A nanobody against a bacterial nucleoside triphosphate pyrophosphohydrolase

A tryptophan, with its broad aromatic ring, stands out in this site, a largely helical surface that also carries a run of acidic side chains. The site belongs to our target, a nucleoside triphosphate pyrophosphohydrolase from Enterobacterales, and the binder was a 113-residue nanobody. Every structure and outcome you will meet was predicted by computer, and none was measured.

The target sequence: MTQSTPLQRLLNIMKTLRDPQNGCPWDRKQTFATIAPYTLEETYEVLDAIERQDYADLRDELGDLLFQVVFYAQMGQEQGLFDFDEVCNAISDKLERRHPHIFGDADAAG

The starting nanobody: QVQLQESGGGLVQAGGSLRLSCAASGNERDLRVIGWYRQAPGKEREFVAAIARRGFTTYADSVKGRFTISRDNAKNTVYLQMNSLKPEDTAVYYCASRHGDYWGQGTQVTVSS

Computed backbone of the complex, before any changes:
């Protein structure tokens, strides 16, 4: 039994939806290409919510966009390509590398 | 709370054309992308094409260049124009949207040689 954070809850939901035997028939048949149109739509909905200053809708649309990332990561894991942790680590490593004045303290004397 | 209804199927000779319609209703969030799938006898349901509300499209390799998906957002209707039909296109065609098991009832397309 893991300590379920909201993110872990979302990751577990995605895994369940794609379960080969008991998952959602629609979700389990999707591929990177077939859900790509959703990534475009959810991105534009975020932008639209920002323009309208509708922050309740912004929260909901950010969730829809986050779910796309979670969906891609689940499919990556199924194919042995990457998983969600690797996606997070890749961007974290890049950001630390690009901001040595902030994150370079591992090498610095204080 | 998504309802999808397919129409436009029928019998057509190889090389012919058909246009399928998918009338959709329900929560706007669930209708942002609508796709067409098909299931031939004895096979698993397979992806054909999808279209986002803003017009982004994707197609299965087997139908590229022959099928065109479009949508009329005012009518919440998605169309699949099928040209240069082949016997292997014979299937029940379903439209679907994300979440739950929201599929239409299907429309039969039969392509005779």
């Amino acid at each position: 039994m893991t300590q379920s954070t909201p993110l872990q809850r979302l990751l577990n939901i995605m895994k369940t939806l794609r379960d080969p035997q008991n998952g959602c028939p629609w979700d389990r048949k999707q591929t990177f290409a077939t859900i790509a149109p959703y990534t475009l739509e959810e991105t534009y909905e975020v932008l639209d919510a920002i323009e309208r200053q509708d922050y309740a809708d912004l929260r909901d649309e950010l969730g829809d966009l986050l779910f796309q990332v979670v969906f891609y990561a689940q499919m990556g894991q199924e194919q042995g390509l990457f998983d969600f942790d690797e996606v997070c680590n890749a961007i974290s490593d890049k950001l630390e590398r690009r901001h040595p004045h902030i994150f370079g303290d591992a090498d610095a004397a204080g | 709370q998504v309802q999808l209804q397919e129409s436009g199927g029928g019998l057509v000779q190889a090389g012919g054309s058909l246009r399928l319609s998918c009338a959709a209703s329900g929560n706007e969030r669930d209708l942002r992308v609508i796709g067409w799938y098909r299931q031939a006898p004895g096979k698993e349901r397979e992806f054909v094409a999808a279209i986002a509300r803003r017009g982004f499209t994707t197609y299965a390799d087997s139908v590229k260049g022959r099928f065109t998906i479009s949508r009329d957002n005012a009518k919440n209707t998605v169309y699949l124009q099928m040209n240069s039909l082949k016997p292997e296109d014979t299937a029940v065609y379903y439209c679907a949207s994300r979440h739950g098991d929201y599929w239409g009832q299907g429309t039969q397309v039969t392509v005779s040689s």

Numbering runs sequentially along each chain, without an antibody scheme. Each variant was made from the best design up to that point, the parent sequence, and compared with it.

We begin in the binder's CDR1 with R32N, which was expected to weaken binding. Arg32 had formed salt bridges with the target's Glu42, Glu45, Glu61 and Asp64. Asparagine is short and neutral, and the variant could not be placed reliably on the target.

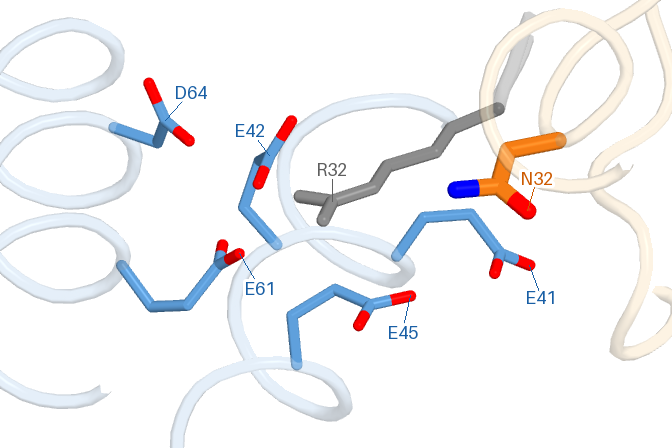
R32N beside target Glu41, Glu42, Glu45, Glu61 and Asp64, with the old side chain gray, the new one orange and target residues blue. Dashes in these pictures mark polar contacts in a single prediction; the description keeps to bonds found in a majority of the models.

For R32G, the computed result was a large loss of binding. Glycine removed the side chain altogether, and again no dependable pose emerged. The acidic cluster presumably needed a positive partner.

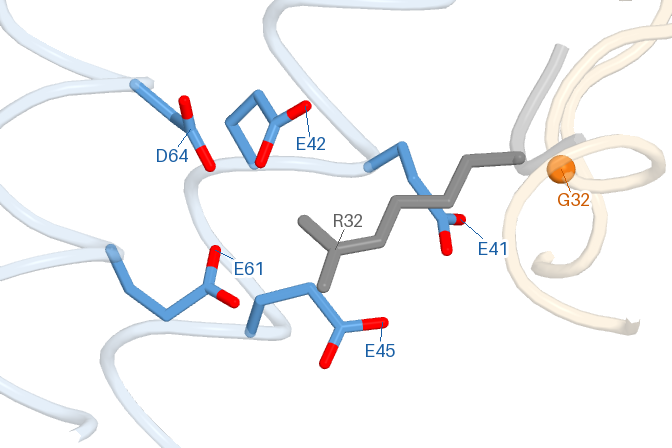
R32G with target Glu41, Glu42, Glu45, Glu61 and Asp64.

E28S, also in CDR1, likely made the binder neither tighter nor looser. Glu28 had sat near the target's like-charged Glu45, whereas serine made no lasting contact. Any repulsion was apparently minor, and the parent sequence stayed.

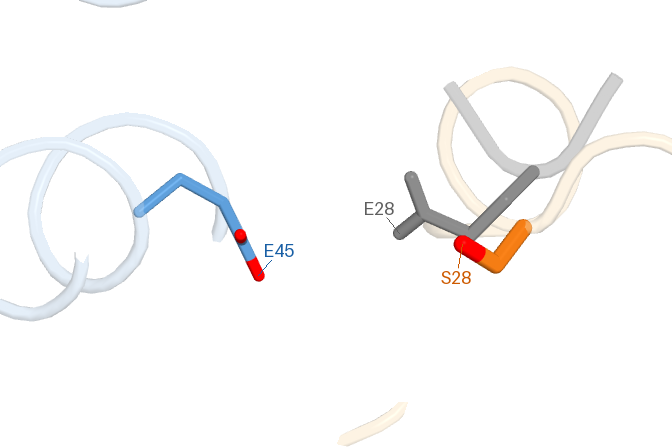
E28S near target Glu45.

There was reason to expect that R54M, in CDR2, made binding much weaker. Arg54 had rested against the target's Glu41 and Tyr44, with salt bridges to Glu41 and Glu45 and a backbone hydrogen bond to Glu41. Methionine offers length without charge, and the complex became uncertain, suggesting that the charge mattered.

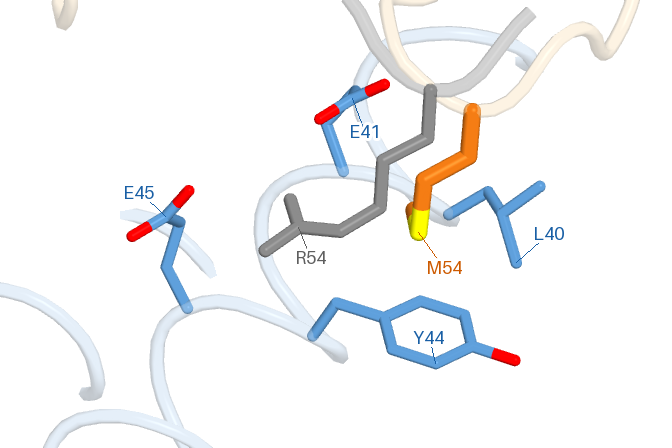
R54M with target Leu40, Glu41, Tyr44 and Glu45.

For A52S/H99Y, in CDR2 and CDR3, the prediction was a gain in binding. Ala52 had simply touched the target's Glu41; serine added a hydrogen bond to it and contact with Pro37. His99 had only grazed the target's Trp26. Tyrosine lay against Trp26 and Tyr38, made a backbone hydrogen bond with Tyr38, and hydrogen bonded to Glu42 and Gln68.

Elsewhere, the binder's Glu28 left the vicinity of target Glu45, and its Arg29 and Arg32 lost their bridges to target Asp64. We cannot divide the credit between the substitutions, and both entered the parent sequence.

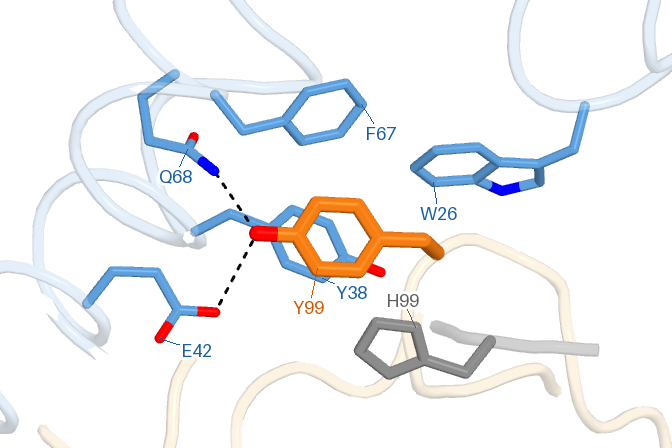
H99Y with target Trp26, Tyr38, Glu42, Phe67 and Gln68, the old binder superimposed on the new pose.

V33P, in CDR1, likely made a far looser binder. Valine had nestled against the target's Pro37 and Tyr38, while the proline variant had no trustworthy placement. Proline restricts the backbone and lacks an amide hydrogen, so it may have distorted the loop.

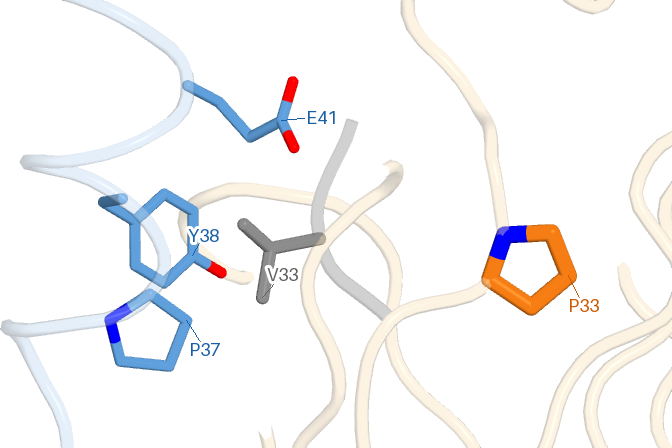
V33P superimposed on the earlier pose, with target Pro37, Tyr38 and Glu41.

R53H, in CDR2, was expected to weaken binding. In this parent sequence, Arg53 formed salt bridges with the target's Glu41 and Glu45. Histidine, shorter and mostly neutral, kept only the backbone hydrogen bond to Glu41, and the binder's neighboring Arg54 lost its own bridge to that glutamate.

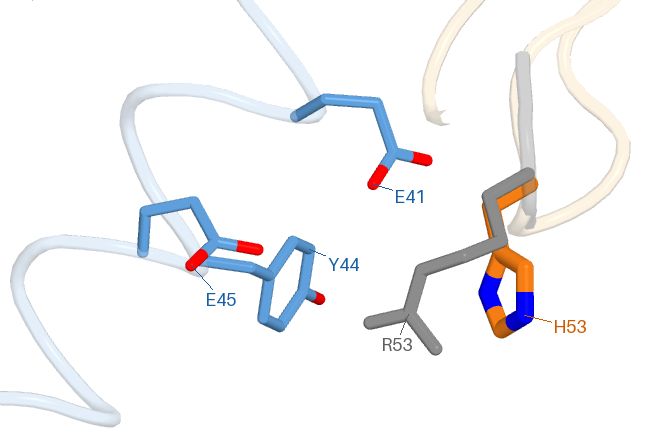
R53H with target Glu41, Tyr44 and Glu45.

For F56M, further along CDR2, modelled binding showed a gain. Phenylalanine and methionine both touched the target's Ala36, Pro37 and Leu40, so the contacts do not explain the difference. A flexible chain may have fitted this nonpolar patch more comfortably. Met56 joined the parent sequence.

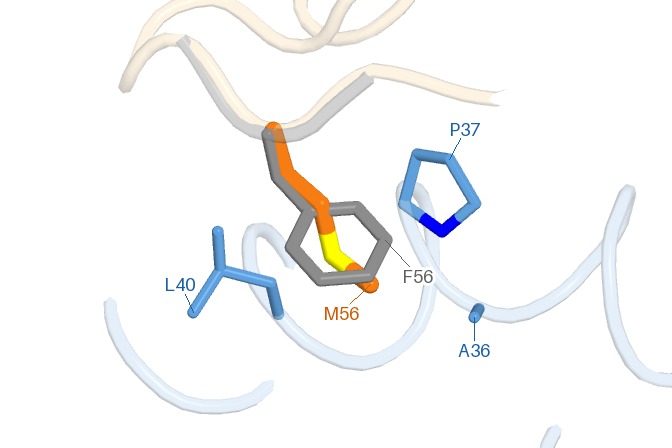
F56M with target Ala36, Pro37 and Leu40.

R32K/T58S likely loosened binding greatly. Arg32 had been bridging all four of its acidic partners in this parent sequence, but lysine bridged only the target's Glu42. In CDR2, Thr58 had leaned on the target's Ala33, and serine instead hydrogen bonded to that residue's backbone. Lysine may lack the spread of arginine's guanidinium group, though either substitution could have contributed to the loss.

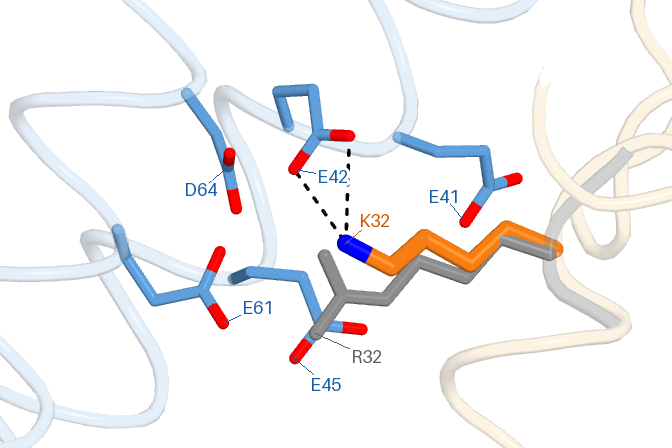
R32K with target Glu41, Glu42, Glu45, Glu61 and Asp64.

There was reason to expect much weaker binding from Y99V. Valine held none of the tyrosine's contacts with the target's Trp26, Tyr38, Glu42 and Gln68. The binder's Arg98 moved against Trp26 and Tyr38, evidently without compensating, and its framework Tyr37 lost contact with Trp26. Here was support for the value of the tyrosine itself.

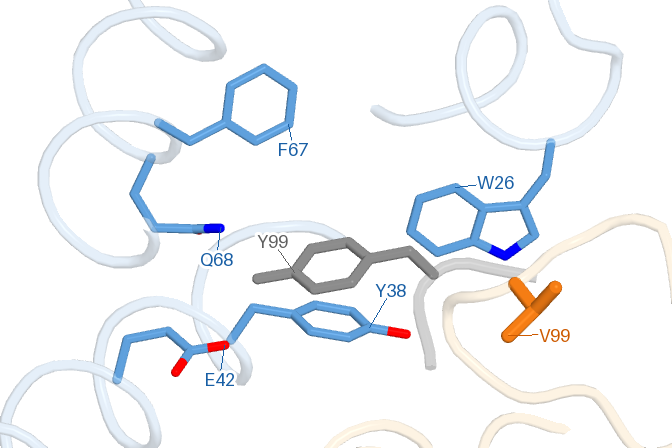
Y99V with target Trp26, Tyr38, Glu42, Phe67 and Gln68.

For D101E, in CDR3, predicted binding was on a par with the parent sequence. Neither side chain held a persistent contact with the target, so the extra methylene probably had little to affect. Asp101 stayed.

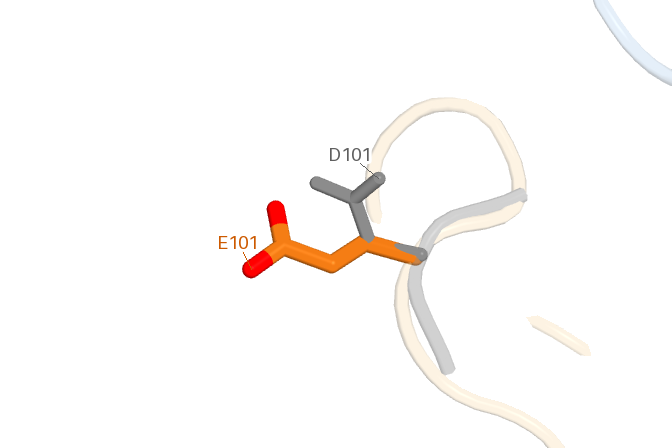
D101E, with no target residue near enough to draw.

R53H, tried again now that Met56 was present, likely made a far looser binder. As before, the backbone hydrogen bond survived, while position 53 lost its bridges to the target's Glu41 and Glu45 and binder Arg54 lost its bridge to Glu41. Those contacts do not explain why the penalty was larger this time.

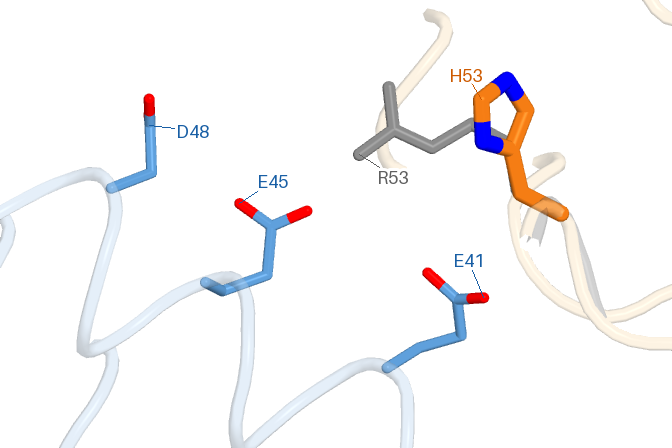
R53H with target Glu41, Glu45 and Asp48.

T58V was expected to strengthen binding. Threonine had been touching the target's Ala33, and valine reached both Ala33 and Pro37. Exchanging a hydroxyl for a methyl keeps the branched shape and plausibly suited these nonpolar neighbors. Val58 was carried forward.

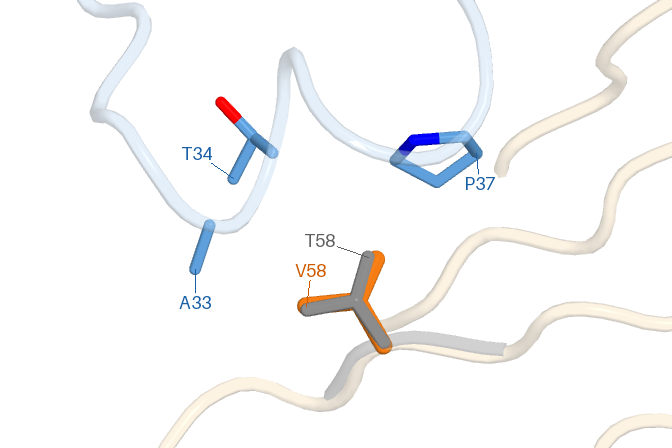
T58V with target Ala33, Thr34 and Pro37.

For R32P, the computed result was a loss of binding. Proline sat against the target's Tyr38 and Glu41 but gave up the salt bridges to Glu42, Glu45 and Glu61. The binder's Arg29 and Arg54 lost bridges too. New hydrogen bonds, from binder Val33 to target Tyr38 and binder Tyr37 to target Gln30, apparently could not make up for them.

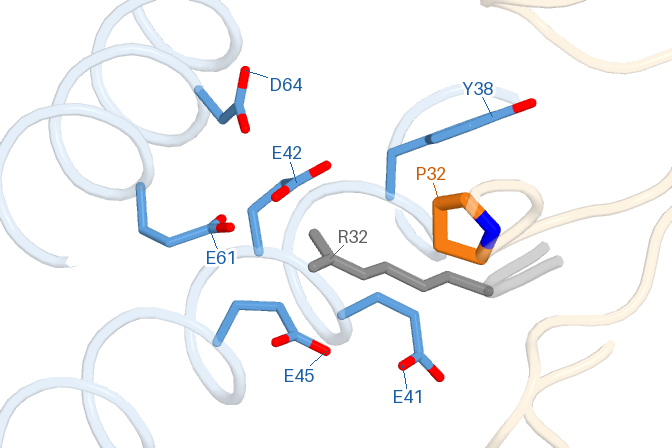
R32P with target Tyr38, Glu41, Glu42, Glu45, Glu61 and Asp64.

R32N/R98W likely made a looser binder. Asn32 touched the target's Glu41 and hydrogen bonded to Glu45, but the arginine's salt bridges were gone. In CDR3, Arg98 had only brushed the target's Tyr38, and tryptophan merely skimmed Tyr38 and Glu42. Binder Arg29 gained a bridge to Glu45 as Arg54 lost one. The result fitted the earlier losses at position 32, leaving the tryptophan's own effect unknown.

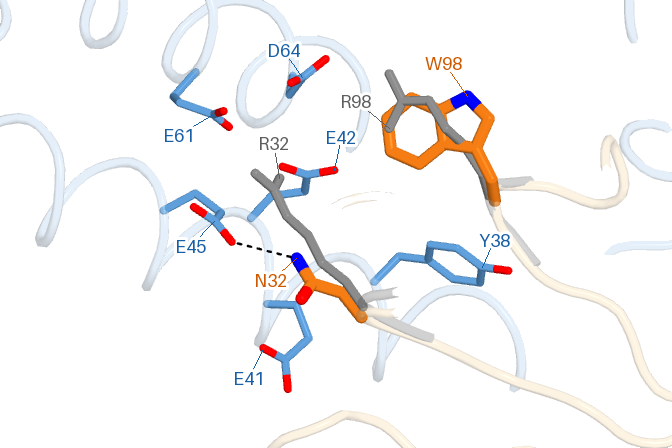
R32N/R98W with target Tyr38, Glu41, Glu42, Glu45, Glu61 and Asp64.

There was reason to expect that M56W made binding weaker. Methionine now touched the target's Ala36 and Leu40, and tryptophan added Pro37. Notice that wider contact did not help. Both aromatic residues had fared worse than methionine, perhaps because rigid rings fit this patch less well.

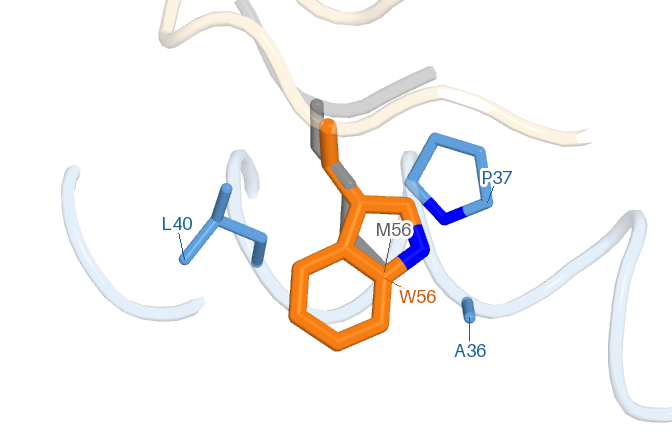
M56W with target Ala36, Pro37 and Leu40.

For S97D, in CDR3, the prediction was a large loss of binding. Serine and aspartate each only grazed the target's Tyr38, which explains little, although the binder's Tyr37 lost contact with target Trp26. A negative charge at the base of the loop may have disturbed it or been unwelcome near so acidic a surface.

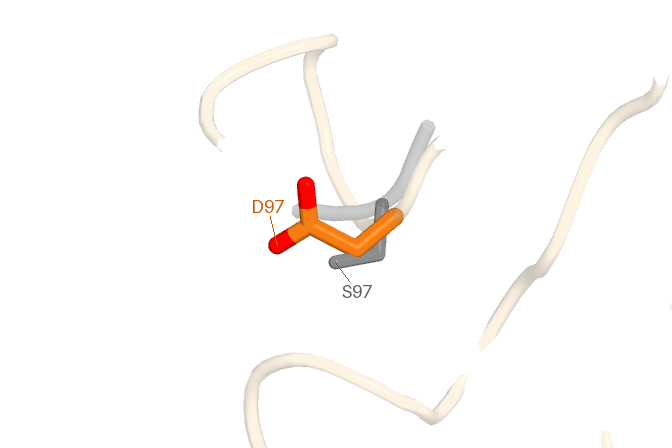
S97D, with no target residue near enough to draw.

The best design overall was therefore A52S/F56M/T58V/H99Y. Its predicted binding was far better than that of the starting nanobody, with moderate confidence in the modelled interface.

The final sequence: QVQLQESGGGLVQAGGSLRLSCAASGNERDLRVIGWYRQAPGKEREFVAAISRRGMTVYADSVKGRFTISRDNAKNTVYLQMNSLKPEDTAVYYCASRYGDYWGQGTQVTVSS

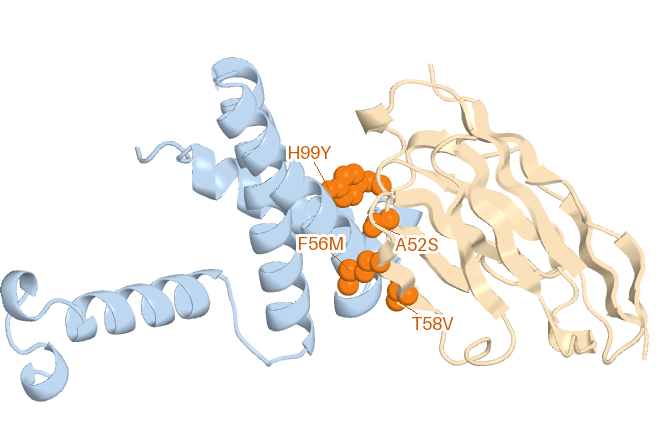
The final complex, with the target pale blue, the binder pale orange and the side chains that differ from the start as orange spheres.

So what does this target want? Facing its acidic stretch, from Glu41 to Asp64, the predictions favored arginine at binder positions 32, 53 and 54, although Arg53 kept only its backbone hydrogen bond in the final model. Beside the target's Trp26 and Tyr38 they favored tyrosine at 99, offering both a ring and a hydroxyl. Along the target's Ala33, Ala36, Pro37 and Leu40 they favored modest nonpolar side chains, methionine at 56 and valine at 58, with Val33 retained against Pro37 and Tyr38. Serine at 52 supplied a hydrogen bond to Glu41, though it was never tested alone.

The predictions argued against replacing those arginines, and against proline at 33, aromatic rings at 56, aspartate at 97 and valine at 99. The single changes tried at 28 and 101 made little predicted difference.